# A nanobody against a MarR family regulator

The surface in question belongs to a MarR family transcriptional regulator from Thermoprotei. It takes in the start of the chain, the first helix, a short stretch of helix and loop further on, and a helix near the C terminus. The binder is a nanobody (VHH) of 112 residues. Nothing here draws on binding measurements: every structure and every outcome is a prediction.

Target sequence, possibly one domain of the full protein: MSREERIVIDYFIKNLSVGEILAVKELRLLHRLEDPTRIIDTLIRKGLLEKGAGCISLSRRVRDIISKRDKL

Starting nanobody: EVQLVESGGGLVQAGGSLRLSCVASGITDDSLLMAWYRQPPGNERDWVATILVGYKFYADSVKGRFTVSRDNAKNTLYLQMNSLEPEDTATYYCWDHVRNIWGQGTLVTVSS

Predicted starting complex, target first:
């Protein structure tokens, strides 16, 4: 697990769904990632992020797992 | 081929501790999402804990007592179980999201 992959996942856990251009810009400028697009593409291949309608978000499987927390 | 092998189960008295291990055999695993589930006798399989990258999530029934962790160099997922209660008696399963595979399970029995 790279430090960069953790930064990107943390970003999308906090922001859930973000426009692709804005996400790349913020990850590069505010979070100091050299190549956010490469990291995003890697996480999409691993099934953790997904693209749709010009946005990047946590994948449906990840959102389902996070939402399955027991409220007992 | 990849297999998950759980170990560390056994008989323990209430209040005791156990550490479960789940070793991925066959290949180096880059899985970013793994989980522990458990199936109490005669009941459905319940979610216990998830590790996502570096984030850890727990069912409310185990929060504060169980800790999930991972050693990526060893391809091993751990579940440290403390303050065990009879209600924790179950077969514990390891799950790998990327490969959608389950281990065979390890039985934990907690006696009062």
């Amino acid at each position: 697990m790279s430090r960069e992959e953790r930064i990107v996942i943390d970003y999308f856990i906090k922001n859930l769904s973000v426009g692709e251009i804005l996400a790349v810009k913020e990850l590069r400028l505010l979070h100091r990632l050299e190549d956010p697009t490469r990291i995003i593409d890697t996480l999409i291949r691993k099934g953790l992020l997904e693209k749709g309608a010009g946005c990047i978000s946590l994948s449906r499987r990840v959102r389902d797992i996070i939402s399955k927390r027991d409220k007992l | 081929e990849v297999q998950l092998v759980e170990s560390g189960g056994g008989l323990v008295q209430a209040g005791g501790s156990l550490r479960l291990s789940c070793v991925a055999s066959g290949i180096t695993d880059d899985s970013l999402l793994m989980a522990w589930y458990r199936q109490p006798p005669g009941n459905e399989r319940d979610w216990v804990a998830t590790i996502l990258v570096g984030y850890k999530f727990y069912a409310d029934s185990v929060k504060g007592r169980f800790t999930v962790s991972r050693d990526n160099a060893k391809n091993t997922l751990y579940l440290q179980m403390n303050s065990l209660e009879p209600e924790d008696t179950a077969t514990y399963y390891c799950w790998d999201h990327v490969r959608n595979i389950w281990g065979q399970g390890t039985l934990v029995t907690v006696s009062s």

Residues are numbered sequentially along each chain, without an antibody numbering scheme. The target's helices contribute E5, R6, I9, D10, I13, L43, K46, R61, V62, I65, I66 and R69 to this surface, and its loops contribute M1, G47 and L48.

Each trial makes one or two replacements in the running best, which at first is the starting nanobody. The position of that nanobody on the target is too uncertain for its contacts to be read.

## CDR2 and its neighbouring loops

Trial 1 changes G to P at position 54 in CDR2 and H to K at position 97 in CDR3. Computed binding goes down. Proline restricts a backbone that glycine leaves free, and lysine puts a flexible positive charge in place of a ring. Neither design is reliably placed on the target, so no contact explains the loss, and the start remains the running best.

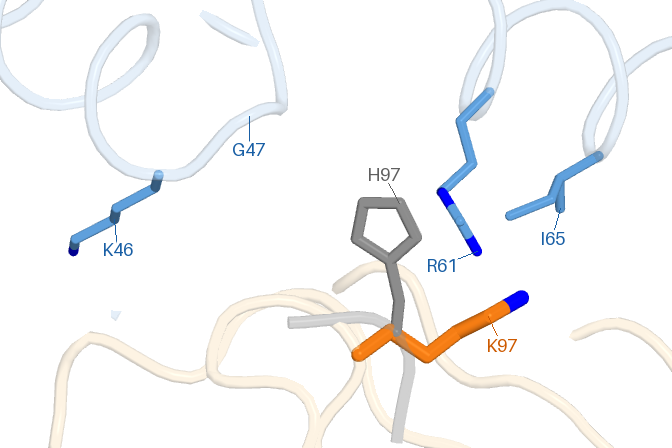
H to K at position 97 near target K46, G47, R61 and I65, with the old side chain gray, the new one orange and target residues blue. Throughout, dashed lines are the polar contacts of just the one model drawn; the text counts only contacts that most of the models share.

In trial 2, D to T at position 30 in CDR1 accompanies L to N at position 52 in CDR2, and predicted affinity decreases. One replacement removes a negative charge, while the other makes a hydrophobic side chain polar. With the placement still uncertain, their effects cannot be traced, and both are dropped.

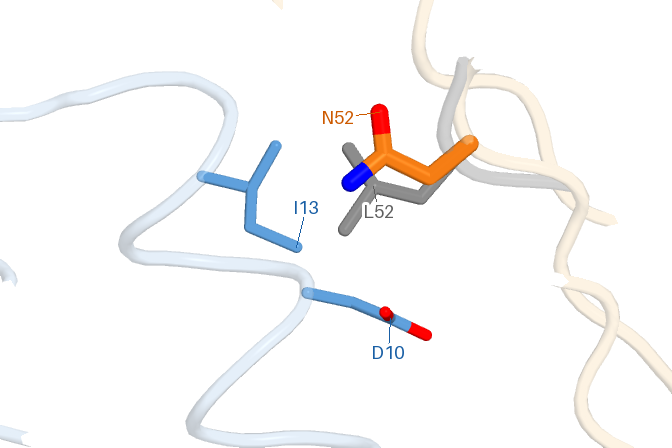
L to N at position 52 near target D10 and I13, with the old binder laid onto the new pose.

Trial 3 pairs L to Y at position 52 with V to E at position 98 in CDR3. The variant scores below the running best. It trades two aliphatic side chains for a bulky phenol and an acid, and gains no dependable interface from them.

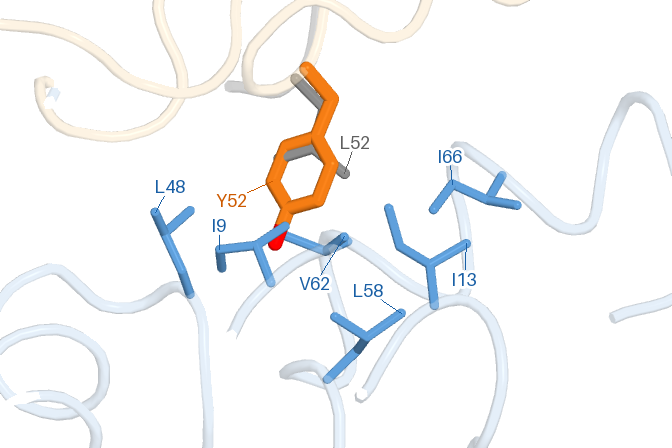
L to Y at position 52, drawn with target I9, I13, L48, V62 and I66.

Trial 4 alters adjacent CDR2 residues, G to T at position 54 and Y to I at position 55. Computed binding goes down. Both newcomers branch at the beta carbon and could hinder a tight turn, though there are no trustworthy contacts to check this against. Neither is kept.

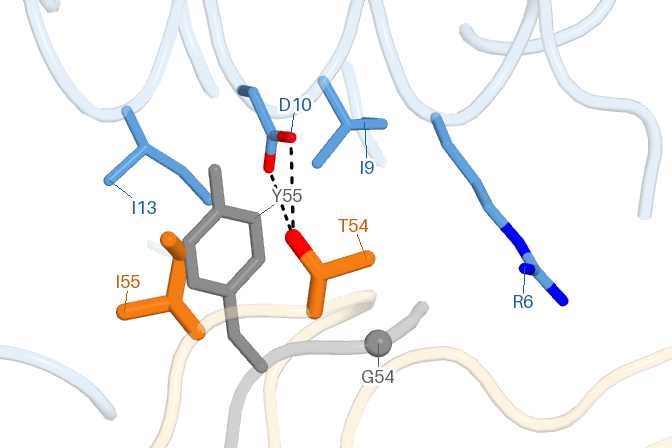
G to T at position 54 and Y to I at position 55, near target R6, I9, D10 and I13.

Trial 5 combines L to D at position 32 in CDR1 with Y to I at position 55. Predicted affinity is essentially unchanged, and the start stays in place. Isoleucine at 55 has now appeared in one losing pair and one neutral pair, which shows how hard it is to judge a replacement that comes with a partner.

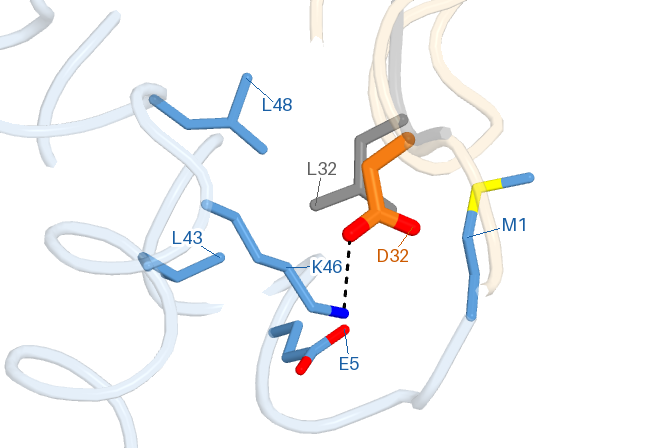
L to D at position 32, drawn with target M1, E5, L43, K46 and L48.

## Along CDR2, with position 98 of CDR3

Trial 6 makes a single replacement in CDR2, F to L at position 57, and scores below the running best. The side chain stays hydrophobic but loses its ring and some bulk. The decrease belongs to this replacement alone, although the unresolved binding mode leaves its cause open.

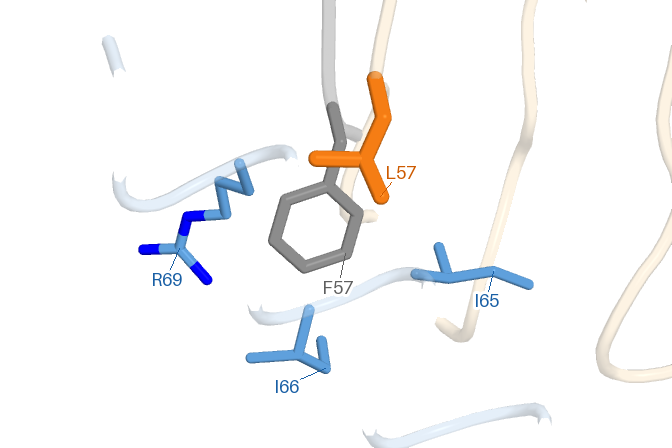
F to L at position 57 beside target I65, I66 and R69.

Trial 7 introduces F to D at position 57 and V to D at position 98. Computed binding holds about level. Two added negative charges might seem a good match for a surface with several arginines and lysines, but no well-defined complex emerges, and the pair is not carried forward.

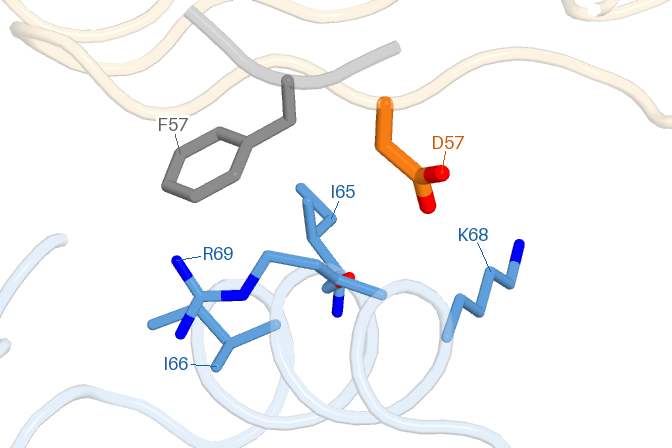
F to D at position 57 beside target I65, I66, K68 and R69.

With T to N at position 50 and V to F at position 53, both in CDR2, trial 8 sees predicted affinity decrease. An amide replaces a hydroxyl-bearing side chain, and a large ring replaces a compact one of aliphatic carbon. The binder's position remains too doubtful to say which matters.

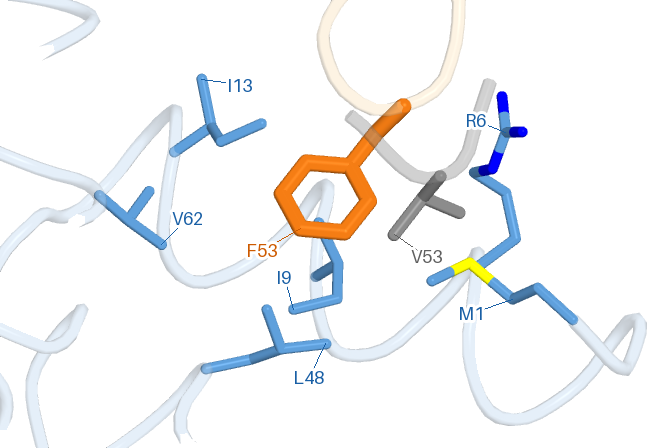
V to F at position 53, drawn with target M1, R6, I9, I13, L48 and V62.

Trial 9 changes L to F at position 52 and A to T at position 59, again within CDR2. It scores about even with the running best and is set aside. Position 52 keeps its hydrophobic character here, but the larger side chain brings no reliable contacts.

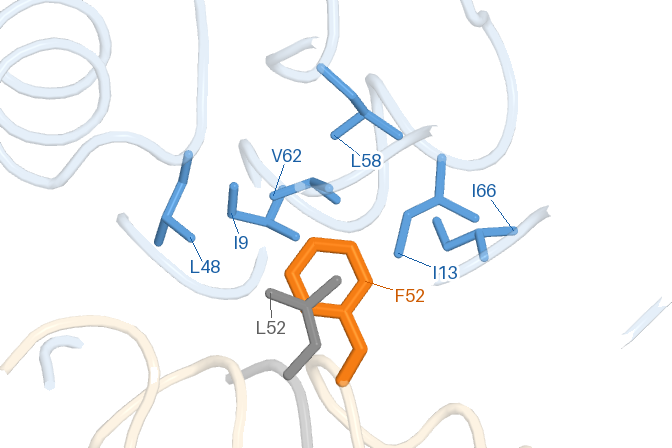
L to F at position 52 among target I9, I13, L48, V62 and I66.

In trial 10, V to A at position 53 comes with V to Y at position 98. Computed binding hardly moves. Trimming CDR2 while enlarging CDR3 leaves the complex as ill-defined as before, and the running best is unchanged.

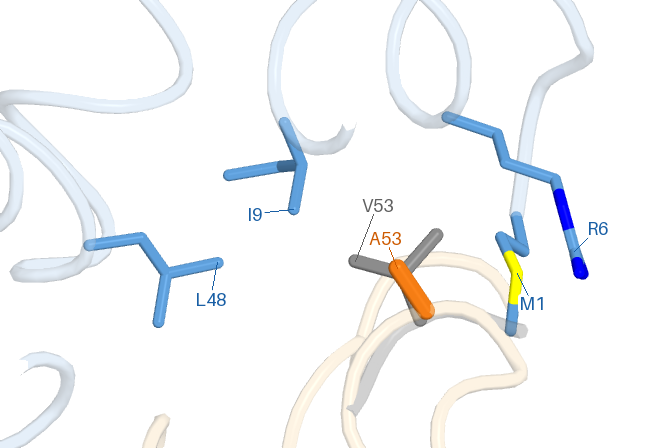
V to A at position 53 near target M1, R6, I9 and L48.

Trial 11 joins V to M at position 53 to F to D at position 57, and predicted affinity decreases. Like trial 8, this discarded pair enlarges position 53. That may point to limited room, but each case includes another replacement and neither offers usable contacts.

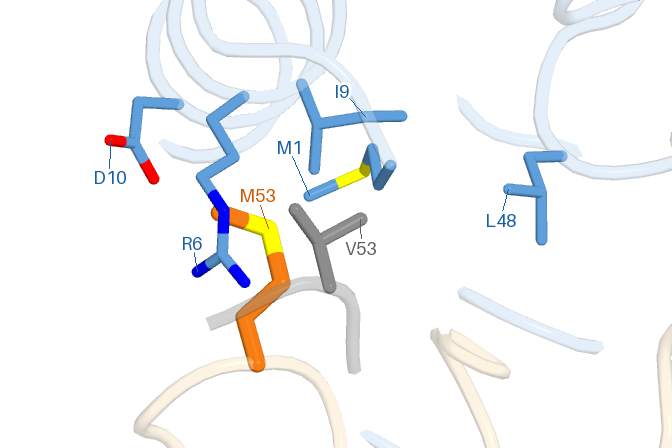
V to M at position 53 near target M1, R6, I9, D10 and L48.

Trial 12 tests L to V at position 52 alone. Computed binding goes down, so leucine stays. Valine is similarly nonpolar but one carbon shorter, which suggests that reach or shape matters here, though the uncertain placement cannot confirm it.

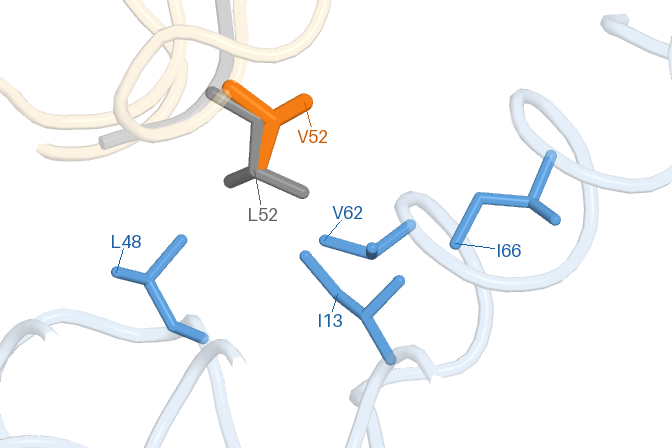
L to V at position 52, drawn with target I13, L48, V62 and I66.

## CDR1 and the turn of CDR2

Trial 13 changes L to P at position 32 in CDR1. Predicted affinity increases, and the variant becomes the running best. Where the leucine had no assignable partners, the binder now takes up a defined position, with P32 resting against target M1, I9 and L48. Proline offers a compact nonpolar ring to these hydrophobic side chains and also restrains the loop's backbone. Either property could explain the gain, and the aspartate paired with another replacement in trial 5 offers neither.

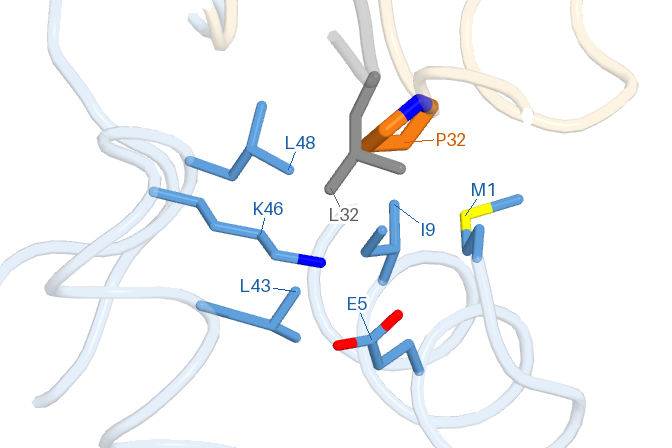
L to P at position 32 among target M1, E5, I9, L43, K46 and L48.

Trial 14 makes the replacement V to G at position 53 in this new background, and it scores below the running best. Binder V53 had been lying against target M1, R6 and I9. With glycine, the complex becomes uncertain again. In this design the valine's packing, or its restraint on the backbone, appears to help hold the binder in place, and it is retained.

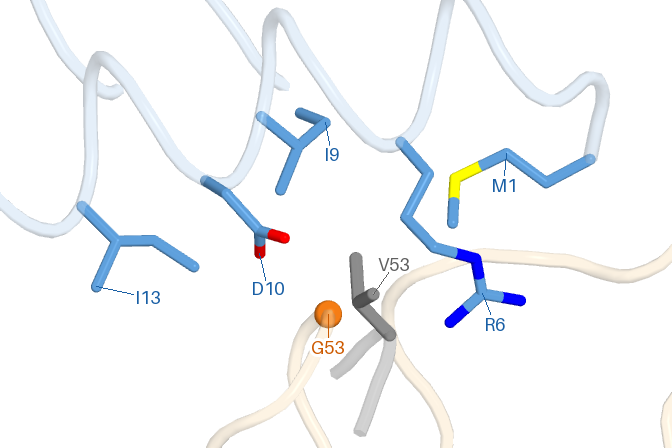
V to G at position 53 near target M1, R6, I9, D10 and I13.

## CDR3 and the other two loops

Trial 15 combines D to L at position 30 with H to F at position 97. Computed binding goes up sharply, and both replacements enter the running best.

Binder D30 had lain against target M1 and hydrogen bonded to its backbone, including a bond between the two main chains. L30 only grazes M1. In CDR3, H97 had formed a hydrogen bond to the backbone of target G47 and touched L48 and R61. F97 gives up that bond but spreads across target G47, L48, R61, V62 and I65. Elsewhere, binder L33 moves from target L48 to V62, and framework W47 comes against target K68.

The likeliest reading is that a larger, nonpolar ring suits this mostly aliphatic patch, enough to outweigh the lost hydrogen bonds. Because the replacements arrive together, their shares of the gain remain unknown.

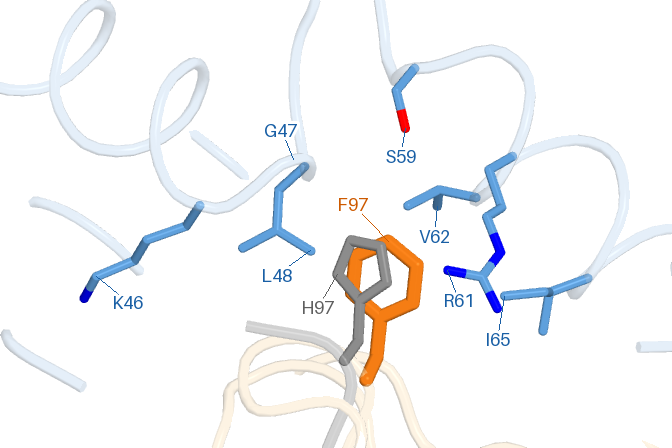
H to F at position 97, drawn with target K46, G47, L48, R61, V62 and I65.

In trial 16, F to P at position 57 accompanies F to S at position 97. Predicted affinity decreases steeply, and the running best stands. Binder F57 had rested on target I66, and F97 had covered the patch from G47 to I65. Without them, the binder can no longer be placed with confidence. Serine is too small and polar to cover that patch, while proline may distort the CDR2 strand, so either could contribute.

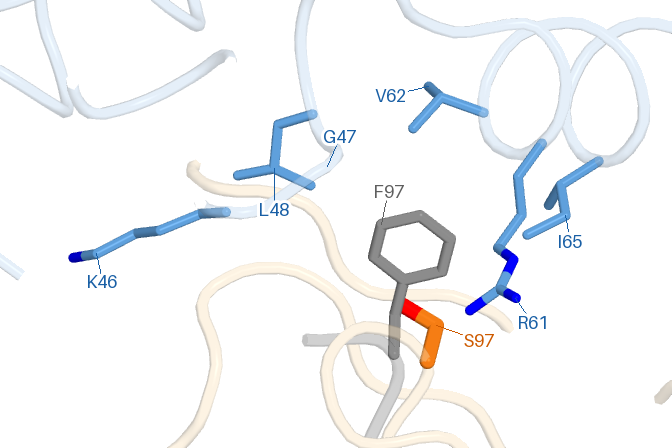
F to S at position 97 near target K46, G47, L48, R61, V62 and I65.

## CDR2 and CDR1 along the helices

Trial 17 changes V to G at position 53 and F to Q at position 57. The variant scores above the running best and takes its place. Binder G53 only brushes target M1, R6, I9 and D10, where valine had pressed against the first three. Q57 keeps the contact that phenylalanine made with target I66 and adds a hydrogen bond to that residue's backbone.

The binder also shifts on the target. The backbone of its G54 now hydrogen bonds to target D10, L30 forms a main-chain hydrogen bond with target M1, and framework R70 meets M1 as well. In exchange, binder D29 loses its hydrogen bond to the M1 backbone, W47 leaves target K68, and T50 leaves target I65.

The same glycine lowered computed binding in trial 14. It now has L30, Q57 and F97 around it, and these may secure the complex well enough for a smaller, more flexible turn to settle against D10. The gain belongs to the pair in this background, and does not show that glycine helps by itself.

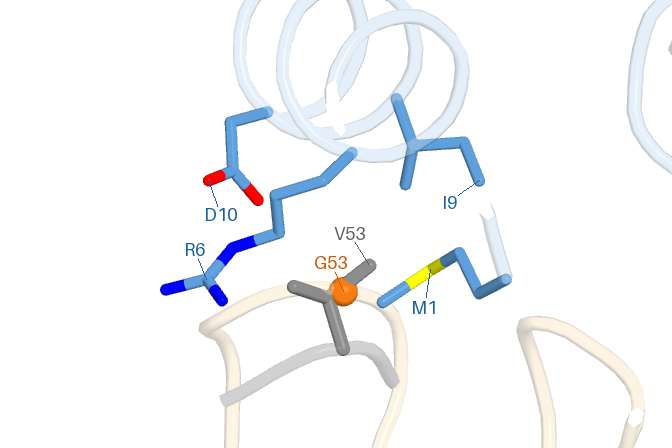
V to G at position 53 beside target M1, R6, I9 and D10.

Trial 18 brings D to E at position 29 in CDR1 and Y to R at position 55 in CDR2. Computed binding goes down by a large margin, and neither is kept. Binder D29 had scarcely reached target M1. The longer E29 lies against M1, hydrogen bonds to its backbone and forms a salt bridge with target K46, but also approaches the like charge of target E5. R55 touches target I13, as Y55 did.

Repulsion from E5 may offset the new bonds, and a flexible, charged arginine may cover I13 less well than an aromatic ring. The contacts do not clearly account for so large a loss, but they show that extra polar bonds need not raise predicted affinity.

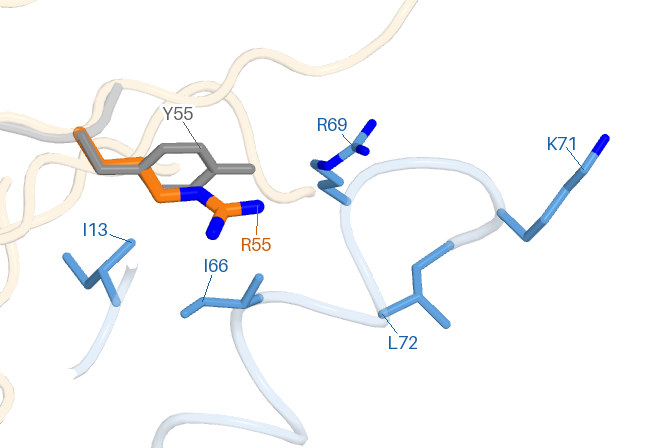
Y to R at position 55, drawn with target I13, I66, R69, K71 and L72.

## The complex as a whole

The best design overall comes from trial 17. It differs from the start by L30, P32, G53, Q57 and F97, scores far above it, and has a confidently predicted interface.

Final nanobody: EVQLVESGGGLVQAGGSLRLSCVASGITDLSPLMAWYRQPPGNERDWVATILGGYKQYADSVKGRFTVSRDNAKNTLYLQMNSLEPEDTATYYCWDFVRNIWGQGTLVTVSS

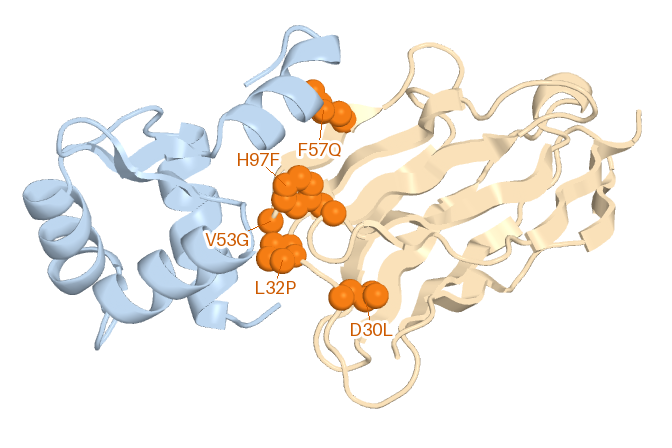
The final complex, with the target pale blue, the binder pale orange and the side chains that differ from the start as orange spheres.

## What this target wants from a binder

The predictions favor nonpolar side chains over the target's aliphatic centre. In CDR1, a compact proline at position 32 fits against target M1, I9 and L48, with binder L33 on target V62. In CDR3, an aromatic ring at position 97 spans target G47, L48, R61, V62 and I65, flanked by binder W95 on target I65 and binder V98 on target K46. In CDR2, leucine at 52 reaches target I9, I13 and I66, and tyrosine at 55 covers I13. The framework adds W47 against target R69 and R70 against target M1.

Around that centre, the favored design uses hydrogen bonds that involve backbone atoms: binder L30 to target M1, binder G54 to target D10, and binder Q57 to target I66. Glycine at 53 is favored only in the company of L30, Q57 and F97.

The predictions argue against shortening L52 to valine, against leucine at 57 in the starting background, and against removing the V53 side chain when P32 is the only other change. Evidence from paired replacements is less direct, but it discourages lysine or serine at 97, proline or threonine at 54, proline at 57, bulky side chains at 53, and the combination of a longer acid near target E5 with arginine over target I13.